Student: The target is the DUF4142 domain-containing protein from Pseudohongiella acticola.

Target sequence: MEDDDMSKDTIDAKDFVEKASAKGIAEIETARMALEEGGPSVVAFARMMIADHTEANDELKAIARRANLEIADDATLMDQAKAMILSVRSGESFDEAYIKNQINAHEQTTNLFERASHSEIPEISAFARQKLPKLHEHLHMANELKARQDASSAH

Starting minibinder: VTLFDFFDRAEIREFVEEFLRRFRRKRRRTGGFFDKDGDDDFFYLSDDEQDEIEKFIKEFLKEFRRRRRRRRQ

Here is the predicted structure of the unmutated complex.
């Protein structure tokens, strides 16, 4: 157990700010694609993602400035690759890929924020705890959309 | 600077097609899970897989950029 690293249970503030801001950039980028390409329910979800994650991203920037921590300039390479894959899809194929991506992204983001909720830096842990309920709500909604997509594809 | 800044639309499609082909081959050798089309597995990667896949992405981008530069000469 003493060989266990911080990546499993906790995360330092610098690493959290960098990862959370990069995730926030990817979230907005893919949601904007969904506004253009998605069916009605996907568009409604994407509008909520833009509103909620823009607010979270702005709050994180303010926290980073006060803590003298750097935010990411871009999404991670992984998330950029996912965005490129989404960008060449349309119609039902886009909707399915977008929602699958949203489930995975929110699973990753909830894990990240759960670890940050234990941060020794009070402003980081408070921010993470404040945002977790909304992130869980987003994940639940994405799973509901996935279930509806799967039901529509079933024969 | 993002990947979209380096590529036009046709290059994005070429990148996506070649990247997914190599990703599926890598996952097959390591026993990774594939859905019915194989490319949706990329969206369900666990946190433990991310660092390894990011290294794969970086290596692929180096090769793809080198090939593009040779074509432009």
């Amino acid at each position: 157990m003493e060989d266990d690293d911080m990546s499993k249970d906790t995360i330092d503030a610098k690493d959290f700010v960098e990862k959370a801001s990069a995730k926030g950039i990817a979230e907005i980028e893919t949601a904007r694609m969904a506004l253009e390409e998605g069916g009605p329910s996907v568009v409604a979800f994407a509008r909520m993602m833009i509103a909620d994650h823009t607010e979270a991203n702005d709050e994180l920037k303010a926290i980073a400035r006060r803590a003298n921590l750097e935010i990411a300039d871009d999404a991670t390479l992984m998330d950029q690759a996912k965005a490129m894959i989404l960008s060449v899809r349309s119609g039902e194929s886009f909707d399915e890929a977008y929602i699958k991506n949203q489930i995975n992204a929110h699973e990753q983001t909830t894990n990240l924020f759960e670890r940050a909720s234990h941060s020794e830096i009070p402003e980081i842990s408070a921010f993470a705890r404040q945002k977790l309920p909304k992130l869980h709500e987003h994940l639940h909604m994405a799973n509901e959309l996935k279930a509806r997509q799967d039901a529509s594809s079933a024969h | 600077v993002t990947l979209f800044d380096f590529f036009d639309r046709a290059e994005i499609r070429e990148f996506v097609e070649e990247f997914l082909r190599r990703f599926r081959r890598k996952r097959r050798r390591t026993g990774g899970f594939f859905d019915k089309d194989g490319d949706d597995d990329f969206f369900y990667l666990s946190d433990d897989e991310q660092d390894e896949i990011e290294k794969f992405i970086k290596e692929f981008l180096k090769e793809f950029r080198r090939r593009r530069r040779r074509r432009r000469q």

All structures and outcomes here are computed rather than measured, with each change judged by how a model rates the predicted interface.

What do F7L, V16K and F43W do to the starting binder?

Tutor: They bring a large predicted loss, with no reliable binding pose. Originally, loop residue F7 and helix 1 residue V16 both touch target M84, while F43 in helix 2 nestles among target K82, I85, L86, A97, K100 and N101. Lysine may put charge on a greasy surface, and tryptophan may be too bulky, but their effects can't be separated. The start remains our reference, the best design so far.

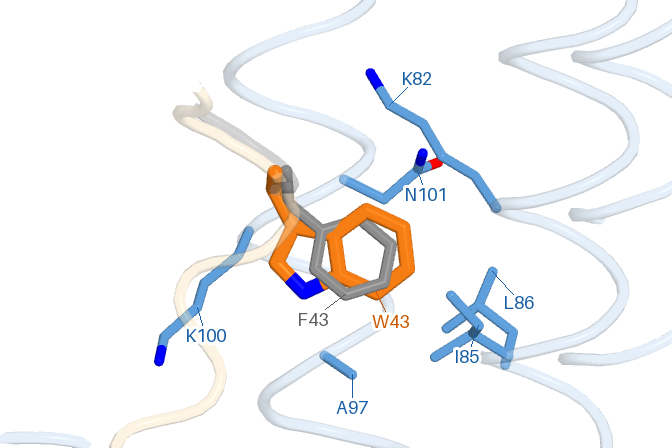
F43W beside target K82, I85, L86, A97, K100 and N101, with the old side chain gray, the new one orange and target residues blue. Here and below, any dashes link polar atoms that lie close in one sampled model; a bond that most other predictions lack is treated as absent in the text.

Student: What about V16I and F19H, in helix 1?

Tutor: Again the predicted loss is large, and the pose is uncertain. In the reference, V16 lies against target M84, I85 and V88, and F19 against target I85. Isoleucine could crowd that patch, or the more polar histidine could cover it poorly.

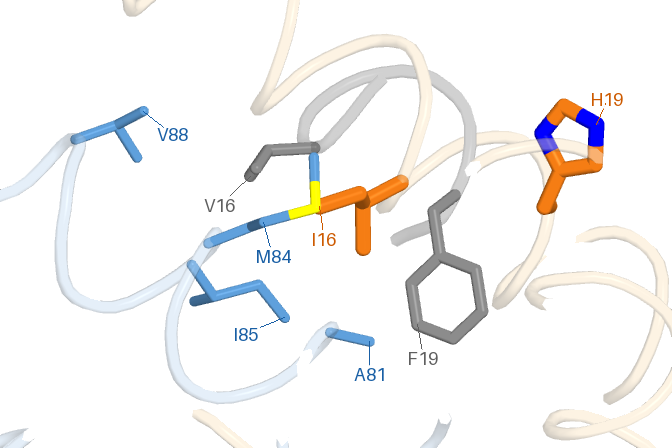
V16I and F19H with target A81, M84, I85 and V88.

Student: And L3K, D35E and I53R?

Tutor: That is a predicted loss. L3, in the opening loop, gives up its contacts with target Q80 and M84, and the lysine instead forms a salt bridge with target D74. In helix 3, I53 touches target M78, whereas arginine finds no lasting partner. Loop position 35 has none either way. New salt bridges also appear elsewhere, but apparently don't make up for the lost nonpolar contacts.

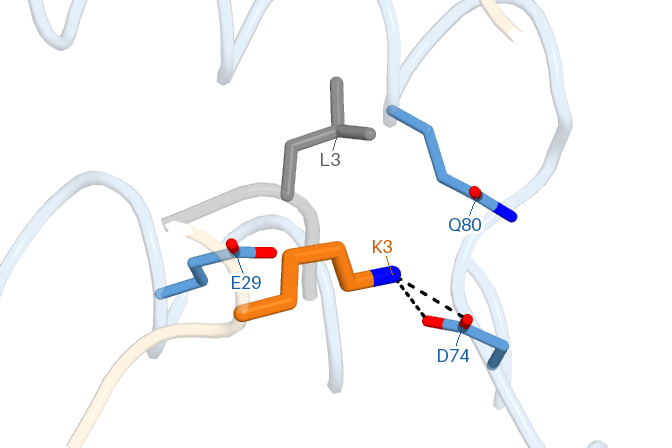
L3K with target E29, D74 and Q80, the old binder laid onto the new pose.

Student: What does Y44H do alone?

Tutor: The prediction is essentially unchanged, so the reference stays. Y44, in helix 2, rests against target K100, while histidine makes no steady contact, and a few other nonpolar contacts lapse. The tyrosine seems dispensable.

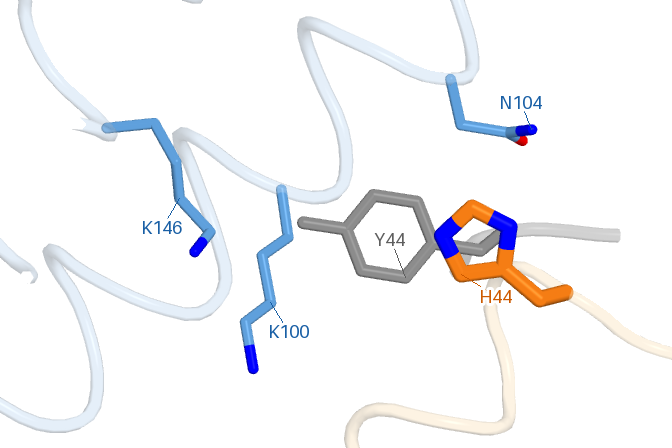
Y44H with target K100, N104 and K146.

Student: How about F4Y with F43Y?

Tutor: The pair gives a predicted loss and cannot be placed reliably. In the reference, loop residue F4 fits against target M33, A83, M84 and S87, and F43 is also closely surrounded. Each tyrosine adds a hydroxyl that needs room and a hydrogen-bond partner, which either site might lack.

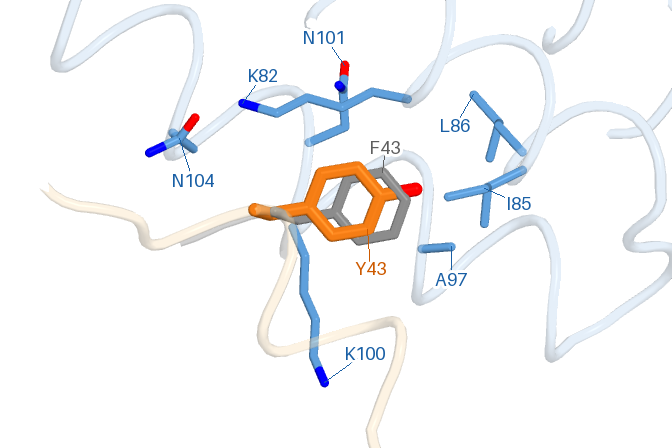
F43Y with target K82, I85, L86, A97, K100, N101 and N104.

Student: What happens with V1H and V16I?

Tutor: A predicted loss follows, again without a dependable pose. The reference's V1 hydrogen-bonds to target D74 through backbone, which histidine could in principle also do. V16I has now appeared in two losing designs, hinting that the spot between target M84, I85 and V88 prefers valine, though it is never tested alone.

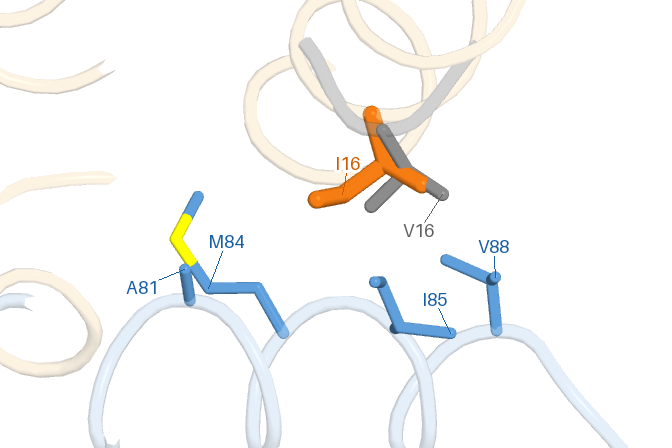
V16I with target A81, M84, I85 and V88.

Student: And L3Y, L20I and Q50L?

Tutor: Together they cause a large predicted loss, and the model cannot settle on a pose. In the reference, L3 touches target Q80 and M84, L20 in helix 1 touches target I85, and Q50 in helix 3 hydrogen-bonds to target Q108. Leucine's side chain cannot make that bond, and the other substitutions reshape nonpolar contacts, so any could contribute.

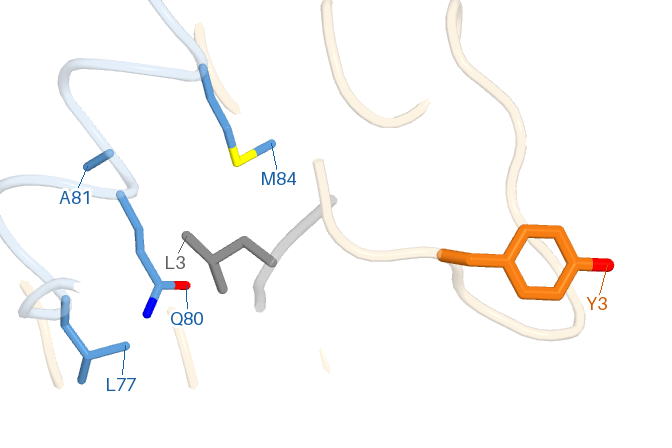
L3Y with target L77, Q80, A81 and M84, the variant laid onto the earlier design's pose.

Student: What about Q50E by itself?

Tutor: This is a predicted gain, and it becomes the reference. Glutamate keeps the hydrogen bond to target Q108, adds a salt bridge with target K82 and leans on target M78. Binder L45 and E54 lose touch with that methionine, and F43 loses a backbone hydrogen bond to target N104. Since glutamate and glutamine are nearly the same shape, the charge pairing probably explains the gain.

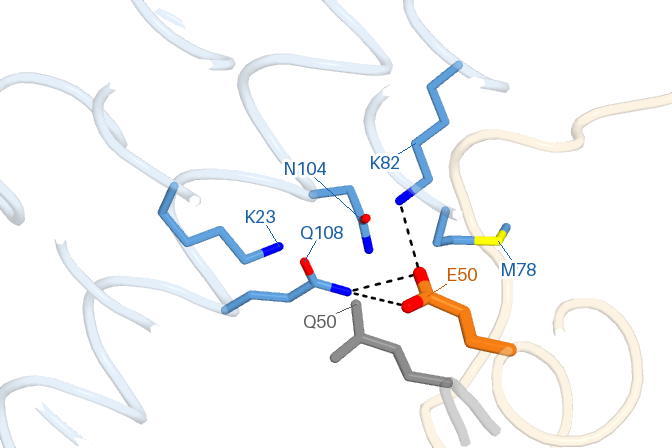
Q50E with target K23, M78, K82, N104 and Q108.

Student: What do T2N, I12R and I57L add to that?

Tutor: They produce a large predicted gain, and all carry forward. In helix 3, L57 retains isoleucine's contacts with target L77 and M78 and also reaches target A81. R12, in helix 1, still lies on target M84, presumably through its hydrocarbon stem. Loop residue N2 only grazes target D74 and Q80, where threonine sat closer. Leucine's fit and greater helix propensity may help, but no substitution can be credited individually.

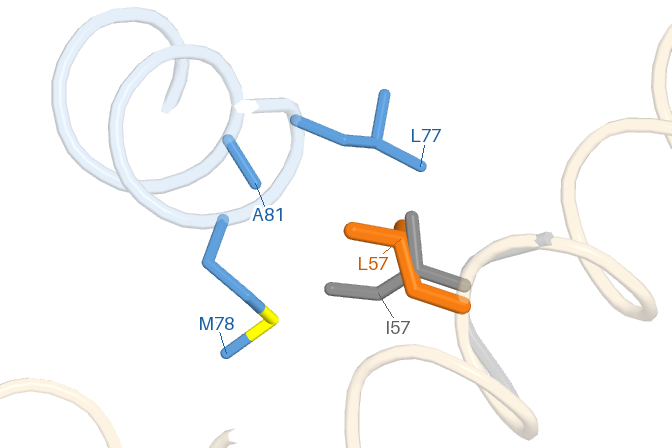
I57L with target L77, M78 and A81.

Student: How do L20I, D47P and L57M fare?

Tutor: They show a large predicted loss. I20 still touches target I85, and M57 still meets target L77, M78 and A81, so those contacts explain little. Proline removes D47's hydrogen bond to target Q108 and could distort the backbone in helix 3. Binder E54 also slips off target M78.

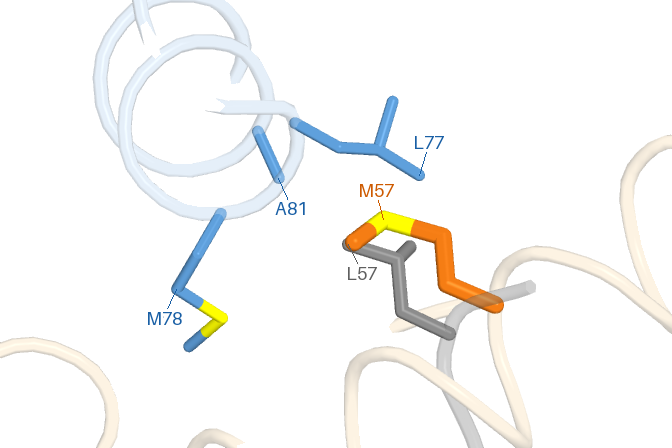
L57M with target L77, M78 and A81.

Student: And F4M, R12Q and L45F?

Tutor: The result is a predicted loss. Methionine at position 4 keeps target M84 and S87 but misses M33 and A83, which the ring reaches. Q12 still touches target M84, and loop position 45 keeps its backbone hydrogen bond to target N104. The poorer coverage at position 4 is a plausible cause, though not an isolated one.

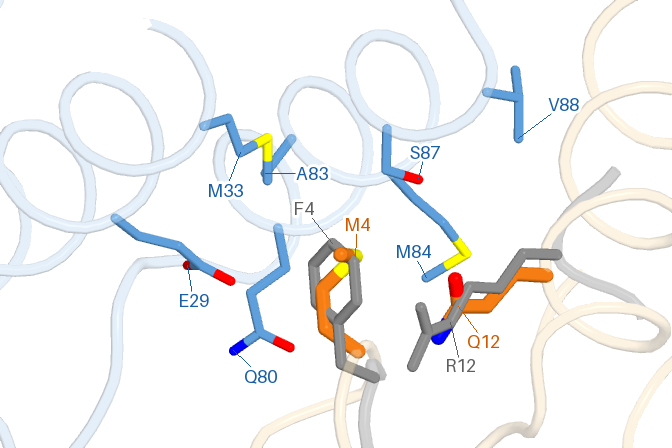
F4M and R12Q with target E29, M33, Q80, A83, M84, S87 and V88.

Student: What comes of F42Y with E50I?

Tutor: A large predicted loss. F42, in helix 2, spans target M78, A81, K82 and I85, but tyrosine keeps only I85, perhaps displaced by its hydroxyl. I50 still touches target M78 and removes a like charge near target D79, yet it forfeits the salt bridge to target K82 and the hydrogen bond to target Q108. Both substitutions may be costly.

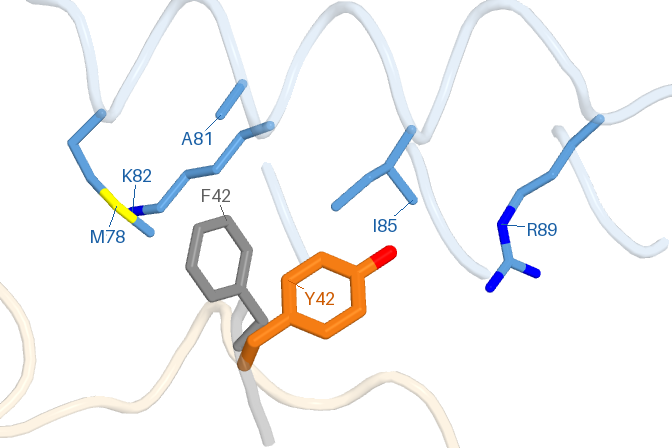
F42Y with target M78, A81, K82, I85 and R89.

Student: What about E54R, L57I and K58I, all in helix 3?

Tutor: These amount to a predicted loss. R54 only brushes target L77, whereas glutamate rests on target M78. Returning to I57 gives up target A81, and I58 touches target L77 as lysine does. This fits a preference for leucine at 57, although the charge changes could matter too.

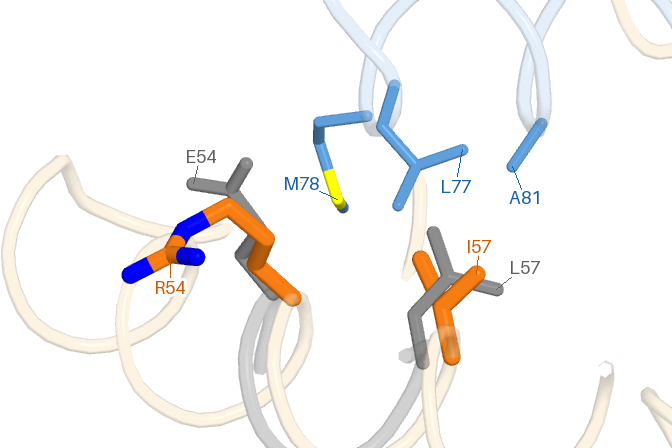
L57I and E54R with target L77, M78 and A81.

Student: And V1Q with Y44G?

Tutor: Here there is a predicted gain, making this the new reference. Q1 sheds valine's backbone hydrogen bonds to target D74 and Q80, but binder N2 now settles against both and hydrogen-bonds to D74. G44 leaves target K100 and just skims target N104, consistent with the tyrosine being dispensable. The rearranged loop or glycine's flexibility might help, but the contacts don't establish which.

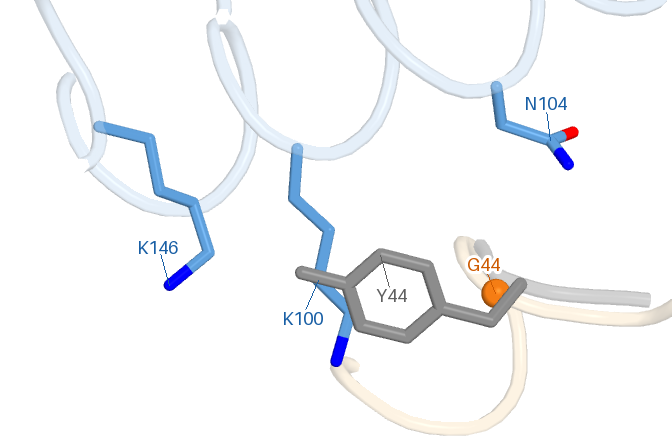
Y44G with target K100, N104 and K146.

Student: What does F43E do alone?

Tutor: It leads to a predicted loss. Glutamate forms a salt bridge with target K82 and a hydrogen bond to target N101, but abandons target I85, L86 and A97. Because this is the only substitution, it is good evidence that the site favors a nonpolar ring over those polar bonds.

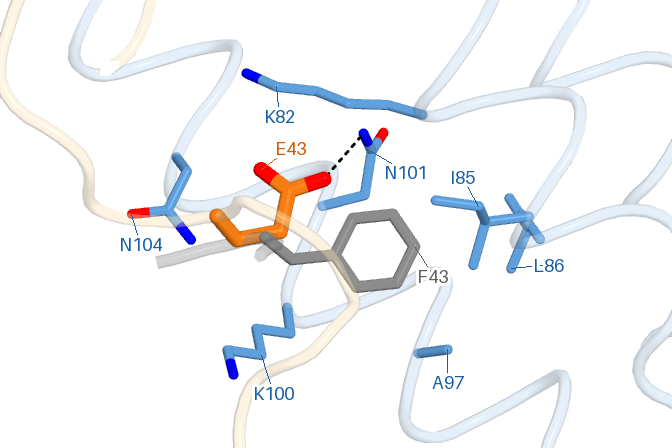
F43E with target K82, I85, L86, A97, K100, N101 and N104.

Student: How about D39E and L57A?

Tutor: The predicted loss is large. In helix 2, E39 makes a salt bridge with target R89, which aspartate scarcely reaches. A57 still touches target L77, leucine's only steady partner in this reference, while binder N2 and L3 lose some contacts. Alanine may leave a gap that loosens the fold or interface, but the contacts alone don't explain so large a drop.

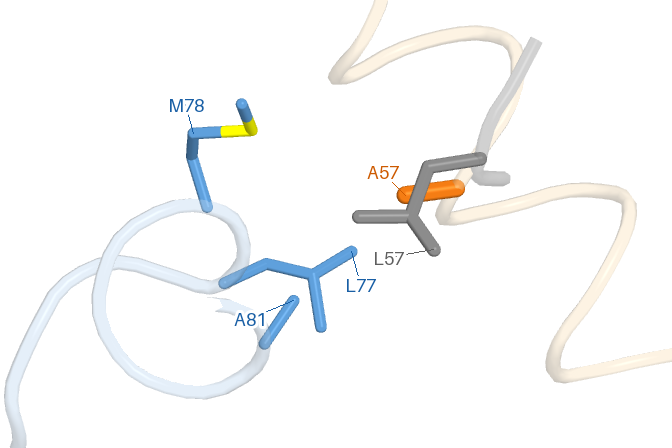
L57A with target L77, M78 and A81.

Student: Which design is best overall?

Tutor: The one carrying V1Q, T2N, I12R, Y44G, Q50E and I57L. It shows a large predicted gain over the start, and its interface is modelled with confidence.

Its sequence is: QNLFDFFDRAERREFVEEFLRRFRRKRRRTGGFFDKDGDDDFFGLSDDEEDEIEKFLKEFLKEFRRRRRRRRQ

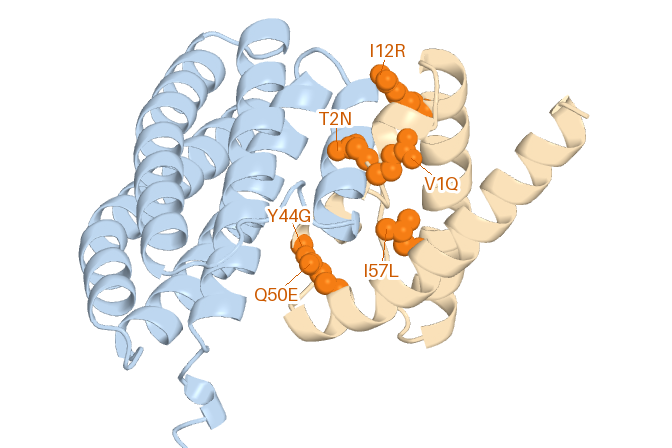
The whole final complex, with the target pale blue, the binder pale orange and side chains that differ from the start as orange spheres.

Student: So what does this target want from a binder?

Tutor: The predictions favor nonpolar coverage of its helical surface from L77 to V88. Binder L3, F4, F7, F15 and V16 gather around target M84, L20 meets target I85, and I53 and L57 cover target M78 and L77. Phenylalanine is favored at binder positions 42 and 43, both against target K82 and I85.

Polar partners complete the modelled interface: binder E50 with target K82 and Q108, D40 with target R89, and N2 with target D74. Position 44 needs no large side chain.

The predictions argue against trading nonpolar contacts for salt bridges, most clearly at 43. More tentatively, since those substitutions come in groups, they disfavor adding hydroxyls to the phenylalanines at 4, 42 and 43, enlarging V16, shrinking L57 or making position 50 nonpolar.